# Nanobody variants against a Curtobacterium DUF1499 protein

The target was a DUF1499 domain-containing protein from an unclassified Curtobacterium.

Target sequence: MRSSPWPSPASDEVEFRASAVLDVRRADEPVEALGARAIREALARPGWTHVVADQPWLYADDNEGRVLEALYEDCGICVNLTRFLLSTGSVIVDLQMRASVRDRFRVESLFEMIAGSLSVQEDR

Starting nanobody, numbered sequentially rather than by an antibody scheme: EVQVVESGGGLVQPGGSLRLSCAASGFTYDSDYYNLAWYRQAPGNQHERVAIINYRGRTAYPDSVKGRFTISRDNAKNTGYLQMNSLKSEDTAVYYCARLDLGELRGGLGQYWGQGTQVTVSS

In silico complex, binder last:
Amino acid sequence: MRSSPWPSPASDEVEFRASAVLDVRRADEPVEALGARAIREALARPGWTHVVADQPWLYADDNEGRVLEALYEDCGICVNLTRFLLSTGSVIVDLQMRASVRDRFRVESLFEMIAGSLSVQEDR
Amino acid sequence: EVQVVESGGGLVQPGGSLRLSCAASGFTYDSDYYNLAWYRQAPGNQHERVAIINYRGRTAYPDSVKGRFTISRDNAKNTGYLQMNSLKSEDTAVYYCARLDLGELRGGLGQYWGQGTQVTVSS
């Protein structure tokens, strides 16, 4: 006797795996320019991208930066990219978090916890 | 509808004090993950951010107001404050409150601005 047919993934069902990627690089521009650069990078993607927001943000250890949100399409899925950018003056920390817009609510608390923990302290 | 409303502006003598309030309402969610900022704009000038406070209560100020201005927030009332002491004529401007949200289902980010409150420091 077969079990109840809960839907199995079909061969044409597309899933997008949520991710968080942290990048650290040498600062080569003032903190005020991080938003414009992030917008240029988002718009340089092949295909369509829609920049939703770019706003200032004060991070946990008084590091200032920007938060950018963009939407783009990946294989028929609308993906939310939220990008947390901060500058210490010597390095830029860039946390890129992606989730499909359909799954965003499932990971939002985790993303908020990760972003809320973002900090850099440098010895002088 | 989300609204941000500033209050507490007015005319004050140099050296005096004012406390501005920033009341937010109309949200359909309950989250403390936001920054609150105060900006000012004098005629002919660009906006200047004079204070920012994050969701953990950490603050930052430009040198022009550091030590004289204090931002605070009361999450239970969805209200922010800017205490301005030792006011100078250079502080004359329209002051705007900005609420900068993080972590909302419809895309996460939101920027909500008030209409502004006039502060005039006159000798």

All structures and binding effects described here were computed, and none was measured in a laboratory.

## 1. L100Q and G103L

The first variant changed two residues in the binder's CDR3. The starting nanobody, the initial working design, had no reliable pose, so their contacts were unknown. Modelled with the target, the variant was seemingly a weaker binder. Its placement was also uncertain, leaving no structural explanation.

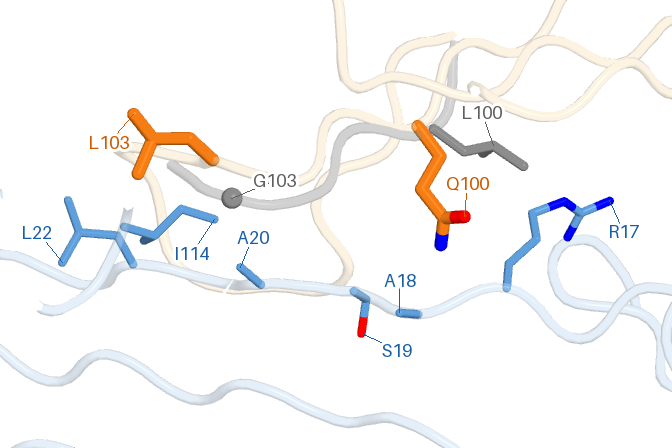
L100Q and G103L, with the old binder laid onto the new pose, old side chains in gray, new ones in orange, and target residues including R17, L22 and I114 in blue. These views use one predicted model apiece and draw its polar contacts as dashes; only those that persist from model to model count as bonds in the text.

## 2. N54D

In CDR2, binder N54, whose partners were unknown, became a negatively charged aspartate of similar shape. The predicted consequence was weakened binding. No dependable pose emerged to show why.

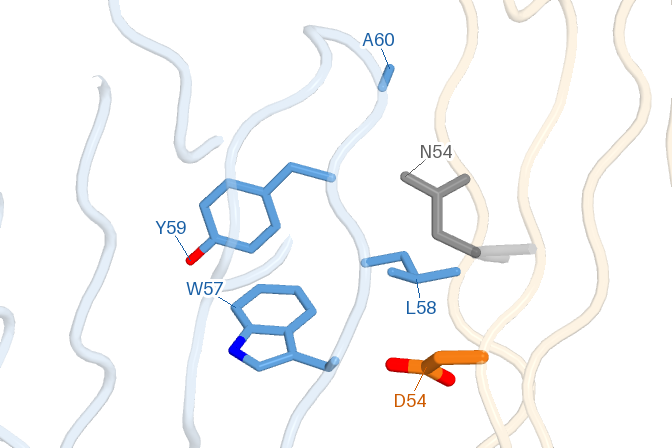
N54D beside target W57, L58, Y59 and A60.

## 3. N54L and G107R

The same asparagine became leucine, and CDR3 G107, also without known contacts, became arginine. Predicted binding deteriorated versus the working design. The pose remained unresolved, and the mutations' effects could not be separated.

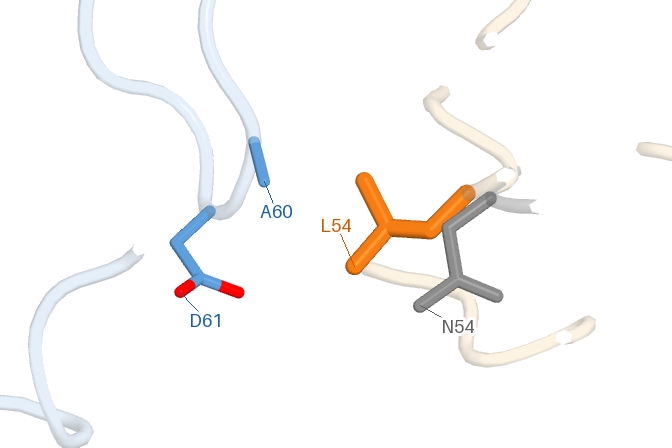
N54L near target A60 and D61, with the old binder laid onto the new pose.

## 4. R58E and L109K

This pair reversed a charge in CDR2 and replaced a CDR3 leucine with lysine, both at positions with no assignable partners. In the model, the variant appeared to bind more weakly. Again it lacked a trustworthy pose, and the starting sequence was retained.

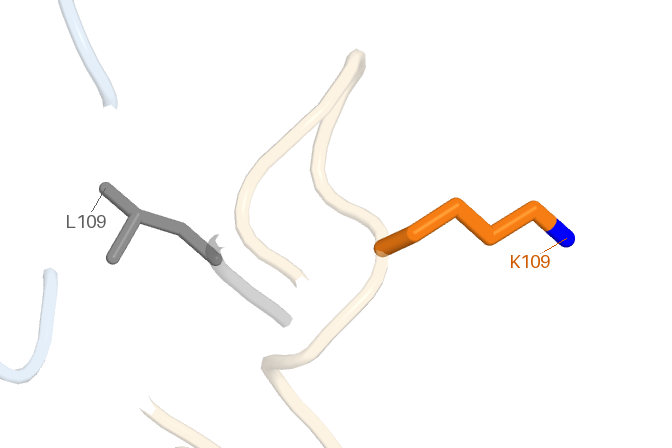
L109K, with the old binder laid onto the new pose and no target residue near enough to draw.

## 5. L100F

Binder L100, still without a defined contact, became phenylalanine. The computed consequence was strengthened binding, and L100F entered the working design.

A credible pose now appeared, with F100 lying against target strand residues Q55, P56 and W57. An aromatic ring offers a broad, flat surface to proline and tryptophan, so it probably anchored CDR3 better than leucine or the glutamine tried earlier.

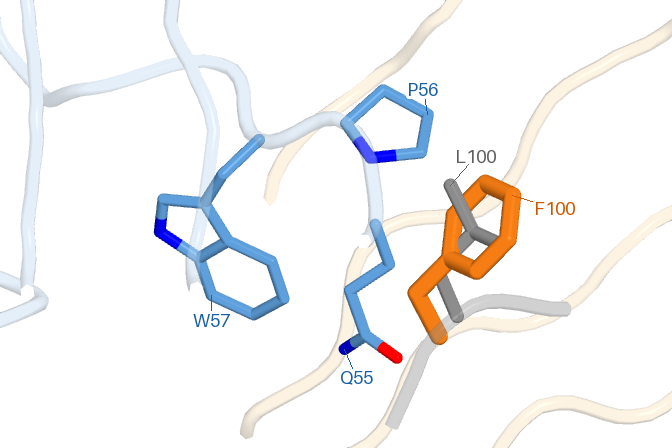
L100F with target Q55, P56 and W57.

## 6. Y34V and L105R

Binder Y34 in CDR1, which grazed target W57, became valine. L105 in CDR3, which rested on the target's helical F105 and E108, became arginine. Predicted binding improved over the working design, and both mutations were kept.

V34 still only grazed W57, and binder R105 merely brushed E108. Elsewhere, binder Y33, Y55 and R56 gained packing against target M113, W57 and A60, respectively, while binder L109 left target L68. The benefit may have come from the loops resettling, but neither mutation could be credited alone.

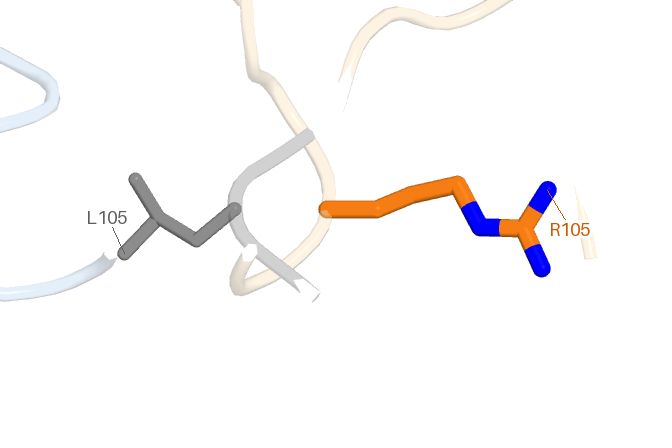
L105R, with the old binder superposed on the new pose and no target residue within drawing range.

## 7. F100L

Binder F100, which covered target Q55, P56 and W57, was returned to leucine. The modelled variant was seemingly a weaker binder, so F100 stayed.

Leucine reached Q55 and W57 but not P56, and binder L109 lost target A53. Binder I52 picked up P56 and W57, apparently without making up for the missing ring.

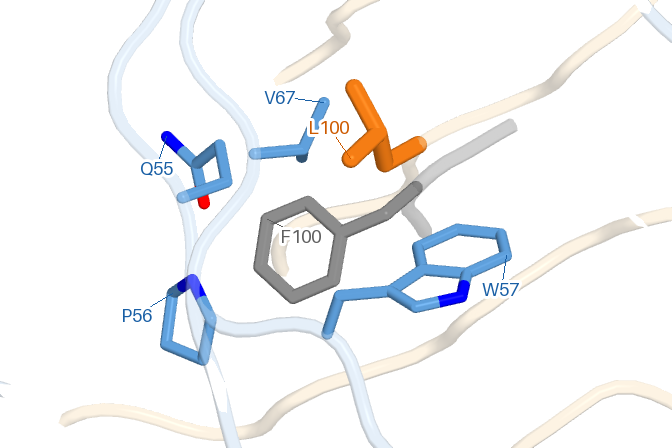
F100L among target Q55, P56, W57 and V67.

## 8. Q111F

Binder Q111 in CDR3, which hydrogen-bonded to target Q55, became phenylalanine. The predicted consequence was greatly weakened binding.

The nanobody could no longer be placed reliably. A phenyl ring cannot reproduce an amide's hydrogen bonding, so losing the link to Q55 was a plausible cause, though added bulk may also have mattered.

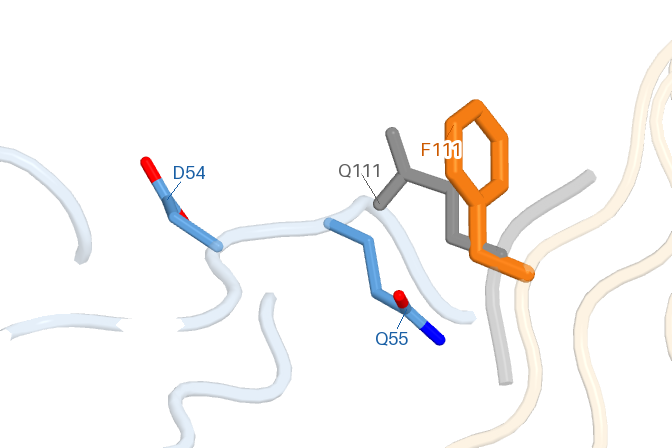
Q111F beside target D54 and Q55.

## 9. L102I and E104L

Binder L102, packed against target W57, F84 and E112, became isoleucine. Binder E104, whose backbone hydrogen-bonded to target E108, became leucine. Computed binding improved over the working design, and both mutations were carried forward.

I102 gave up F84 but bridged the target's strand residues W57 and V67 and helical F111, E112 and A115. L104 kept the backbone bond. Binder I52 gained target P56, binder A60 gained target E64, and binder Q111 bonded to the target's D54 backbone, while the packing gained in variant 6 disappeared.

The branching of isoleucine may have suited this largely hydrophobic site, and removing a negative charge near E108 may have eased repulsion. The variant did not distinguish these explanations.

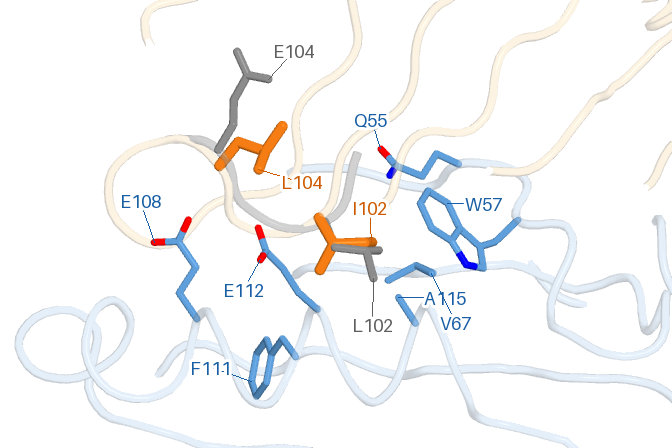
L102I and E104L with target residues including W57, V67, E108, F111, E112 and A115.

## 10. R58K and A60K

Two CDR2 residues became lysine: R58, which packed against target D62 and formed a salt bridge with it, and A60, which rested on target E64. In the modelled complex, the variant seemed to bind about equally well, and it was not adopted.

Binder K58 lost the salt bridge, but K60 packed against target L58 and hydrogen-bonded to the D62 backbone. Other contacts shifted too, with binder I102 trading target F111 for F84. Gains and losses probably offset each other.

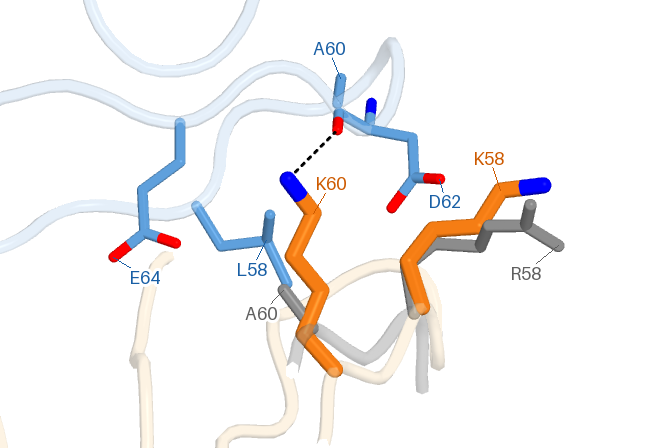
R58K and A60K near target L58, A60, D62 and E64.

## 11. G103Y and G108R

Binder G103, which skimmed target E108, became tyrosine, and G108, lightly touching target E69 and R104, became arginine. The computed consequence was much weaker binding.

Binder R108 formed a salt bridge with E69, but Y103 found no stable partner. Binder Y33 lost target E112 and G116, and binder D32 came close to the similarly charged E112. Replacing the glycines may have distorted the loop at a cost that the salt bridge could not repay.

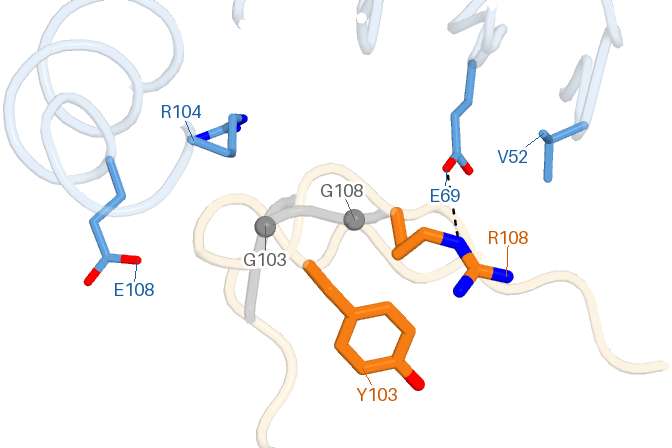
G103Y and G108R with target V52, E69, R104 and E108.

## 12. R56E and G110Y

Binder R56 and G110, in marginal contact with target A60 and Q55, respectively, became glutamate and tyrosine. Predicted binding deteriorated sharply versus the working design.

E56 had no persistent contact, and Y110 only brushed Q55. Binder I102 lost target F111 and E112, and binder I52 lost target P56. Either negative charge facing an acidic target or bulk in CDR3 could have unsettled the interface.

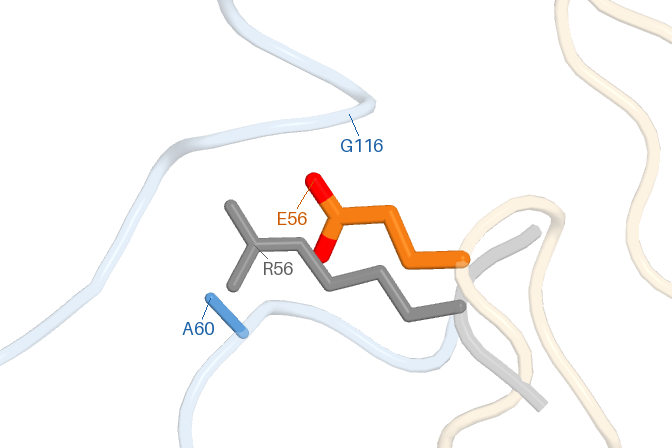
R56E with target A60 and G116.

## 13. G107E

Binder G107, lying loosely against target E69, N80, R104, F105 and E108, became glutamate. Modelled in complex, this variant looked like a weaker binder.

E107 only grazed target V52 and E69, and binder I52, A60 and I102 each lost some packing. Repulsion from the target's glutamates was possible. However, arginine here had also fared poorly, albeit alongside another mutation, so the position may simply have needed glycine's small size or flexibility.

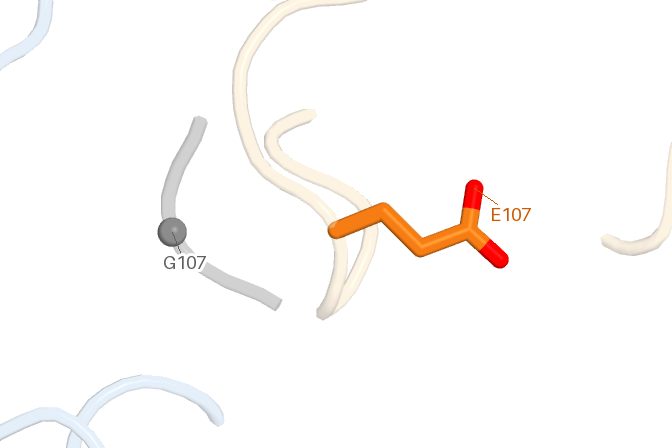
G107E, with the old binder laid onto the new pose and no target residue close enough to show.

## 14. Y55P and Q111F

Binder Y55, which packed against target G116 and hydrogen-bonded to its backbone, became proline. Binder Q111, bonded to target Q55 and the D54 backbone, became phenylalanine. The predicted consequence was a large loss of binding.

No reliable pose remained. Both new side chains lacked hydrogen-bonding groups, but Q111F had already been very damaging alone, so the proline's share was unclear.

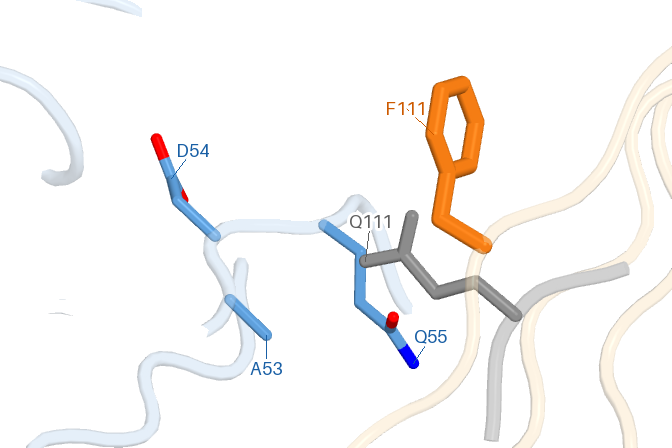
Q111F near target A53, D54 and Q55.

## 15. F100L

Leucine again replaced binder F100 over target Q55, P56 and W57, now with I102 and L104 present in the binder. Computed binding fell far below that of the working design.

L100 held only P56, and I102 lost target F111 and E112. This suggested that the ring both covered the strand and helped position nearby CDR3 residues against the helix.

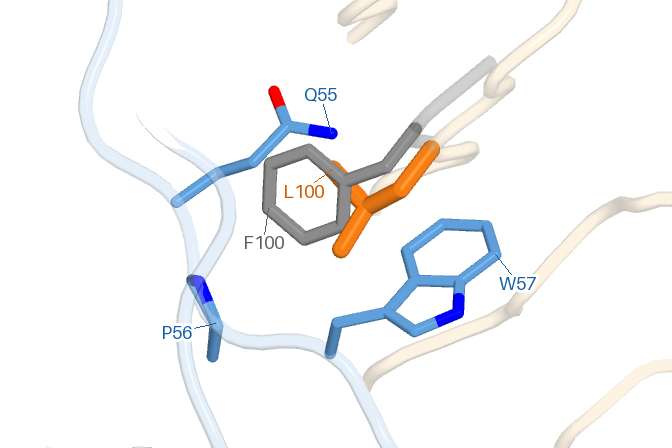
F100L against target Q55, P56 and W57.

## 16. Q111F

This time binder Q111, packed against target Q55 and hydrogen-bonded to it and to the D54 backbone, was the only residue changed. The modelled variant was seemingly a far weaker binder.

The pose again became uncertain. The mutation was therefore sufficient for a large loss without Y55P, consistent with the amide fastening CDR3 to the target strand.

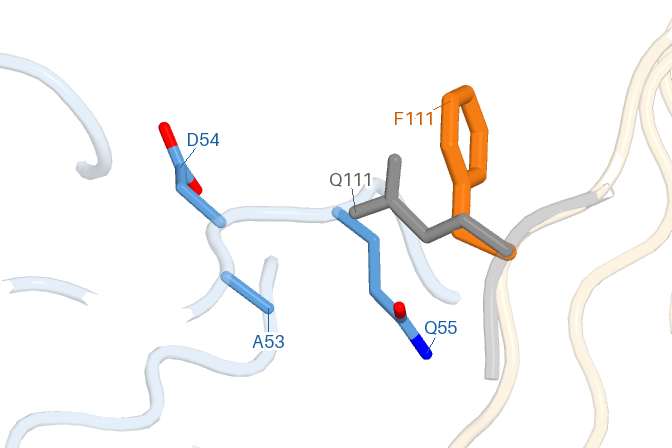
Q111F by target A53, D54 and Q55, with the variant laid onto the earlier design's pose.

## 17. Y33D and G103E

Acidic residues replaced binder Y33, which lay on target E112 and G116, and binder G103, which skimmed target E108. The expected consequence was weakened binding.

D33 shifted to target W57, and E103 had no lasting partner. Binder Y55 lost G116 and I102 lost target F111, although binder R105 gained packing against E112. The acidic helical surface was probably a poor match for more carboxylates, and losing the ring or the glycine may have added to the cost.

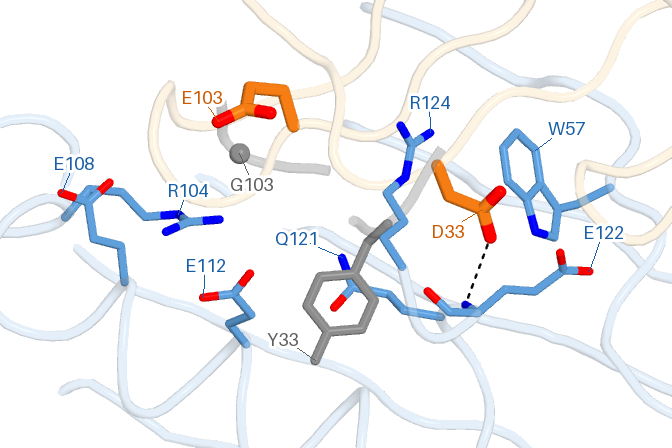
Y33D and G103E with target residues including W57, R104, E108 and E112.

## 18. Y33R and D101N

Binder Y33, resting on target E112 and G116, became arginine. Binder D101, whose backbone hydrogen-bonded to target Q55, became asparagine. Predicted binding deteriorated greatly versus the working design.

There was no dependable pose to inspect. Variants with either charge at position 33 had now lost ground, which hinted that the ring mattered, though neither isolated it. Asparagine could in principle have kept the backbone bond but might have altered the loop's shape.

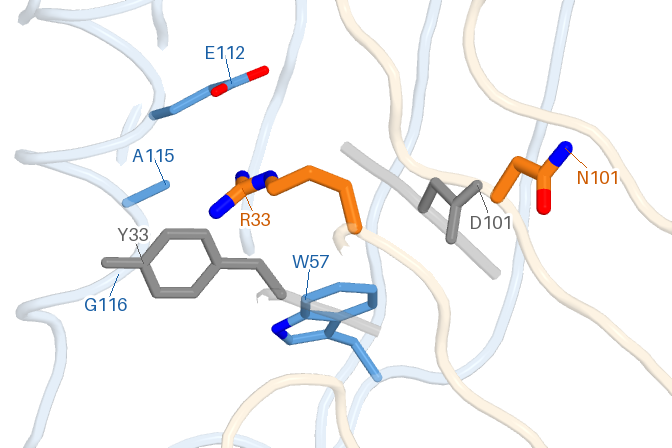
Y33R and D101N with target W57, E112, A115 and G116.

## What this target wants from a binder

The best design was variant 9, which carried Y34V, L100F, L102I, E104L and L105R. It was predicted to bind far better than the start, with moderate confidence in its interface.

Final sequence: EVQVVESGGGLVQPGGSLRLSCAASGFTYDSDYVNLAWYRQAPGNQHERVAIINYRGRTAYPDSVKGRFTISRDNAKNTGYLQMNSLKSEDTAVYYCARFDIGLRRGGLGQYWGQGTQVTVSS

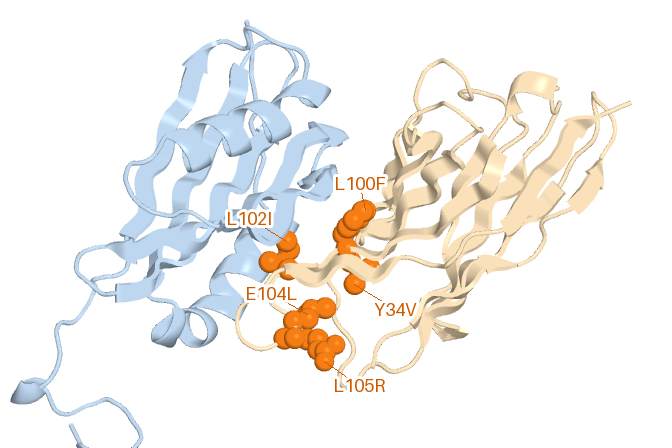
The final complex, with the target in pale blue, the binder in pale orange and side chains that differ from the start as orange spheres.

The predictions favored a CDR3 that gripped the target strand around Q55 to W57 and reached across to the helix. The clearest preferences were an aromatic ring at binder position 100 and a hydrogen-bonding glutamine at 111, both tested by single mutations. Branched hydrophobic residues at 102 and 104 were favored as a pair, with I102 lying between strand and helix. Binder L109 added packing on target A53, Q55, V67 and E69, and the backbones of binder residues 101, 104 and 109 supplied hydrogen bonds.

Around that core, binder Y33 and Y55 covered the helix near target G116. Binder N35 and N54 offered amides to the strand backbone around target L58, with the hydrophobic binder I52 alongside. Binder R49 and R58 paired with target E64 and D62, respectively, although lysines at binder 58 and 60 together served about as well.

The predictions argued against leucine at binder position 100, phenylalanine at 111, and acidic residues at 54 or 107. With less certainty, because the mutations came in pairs, they also disfavored charged replacements for binder Y33 and larger residues in place of the CDR3 glycines at 103, 108 and 110.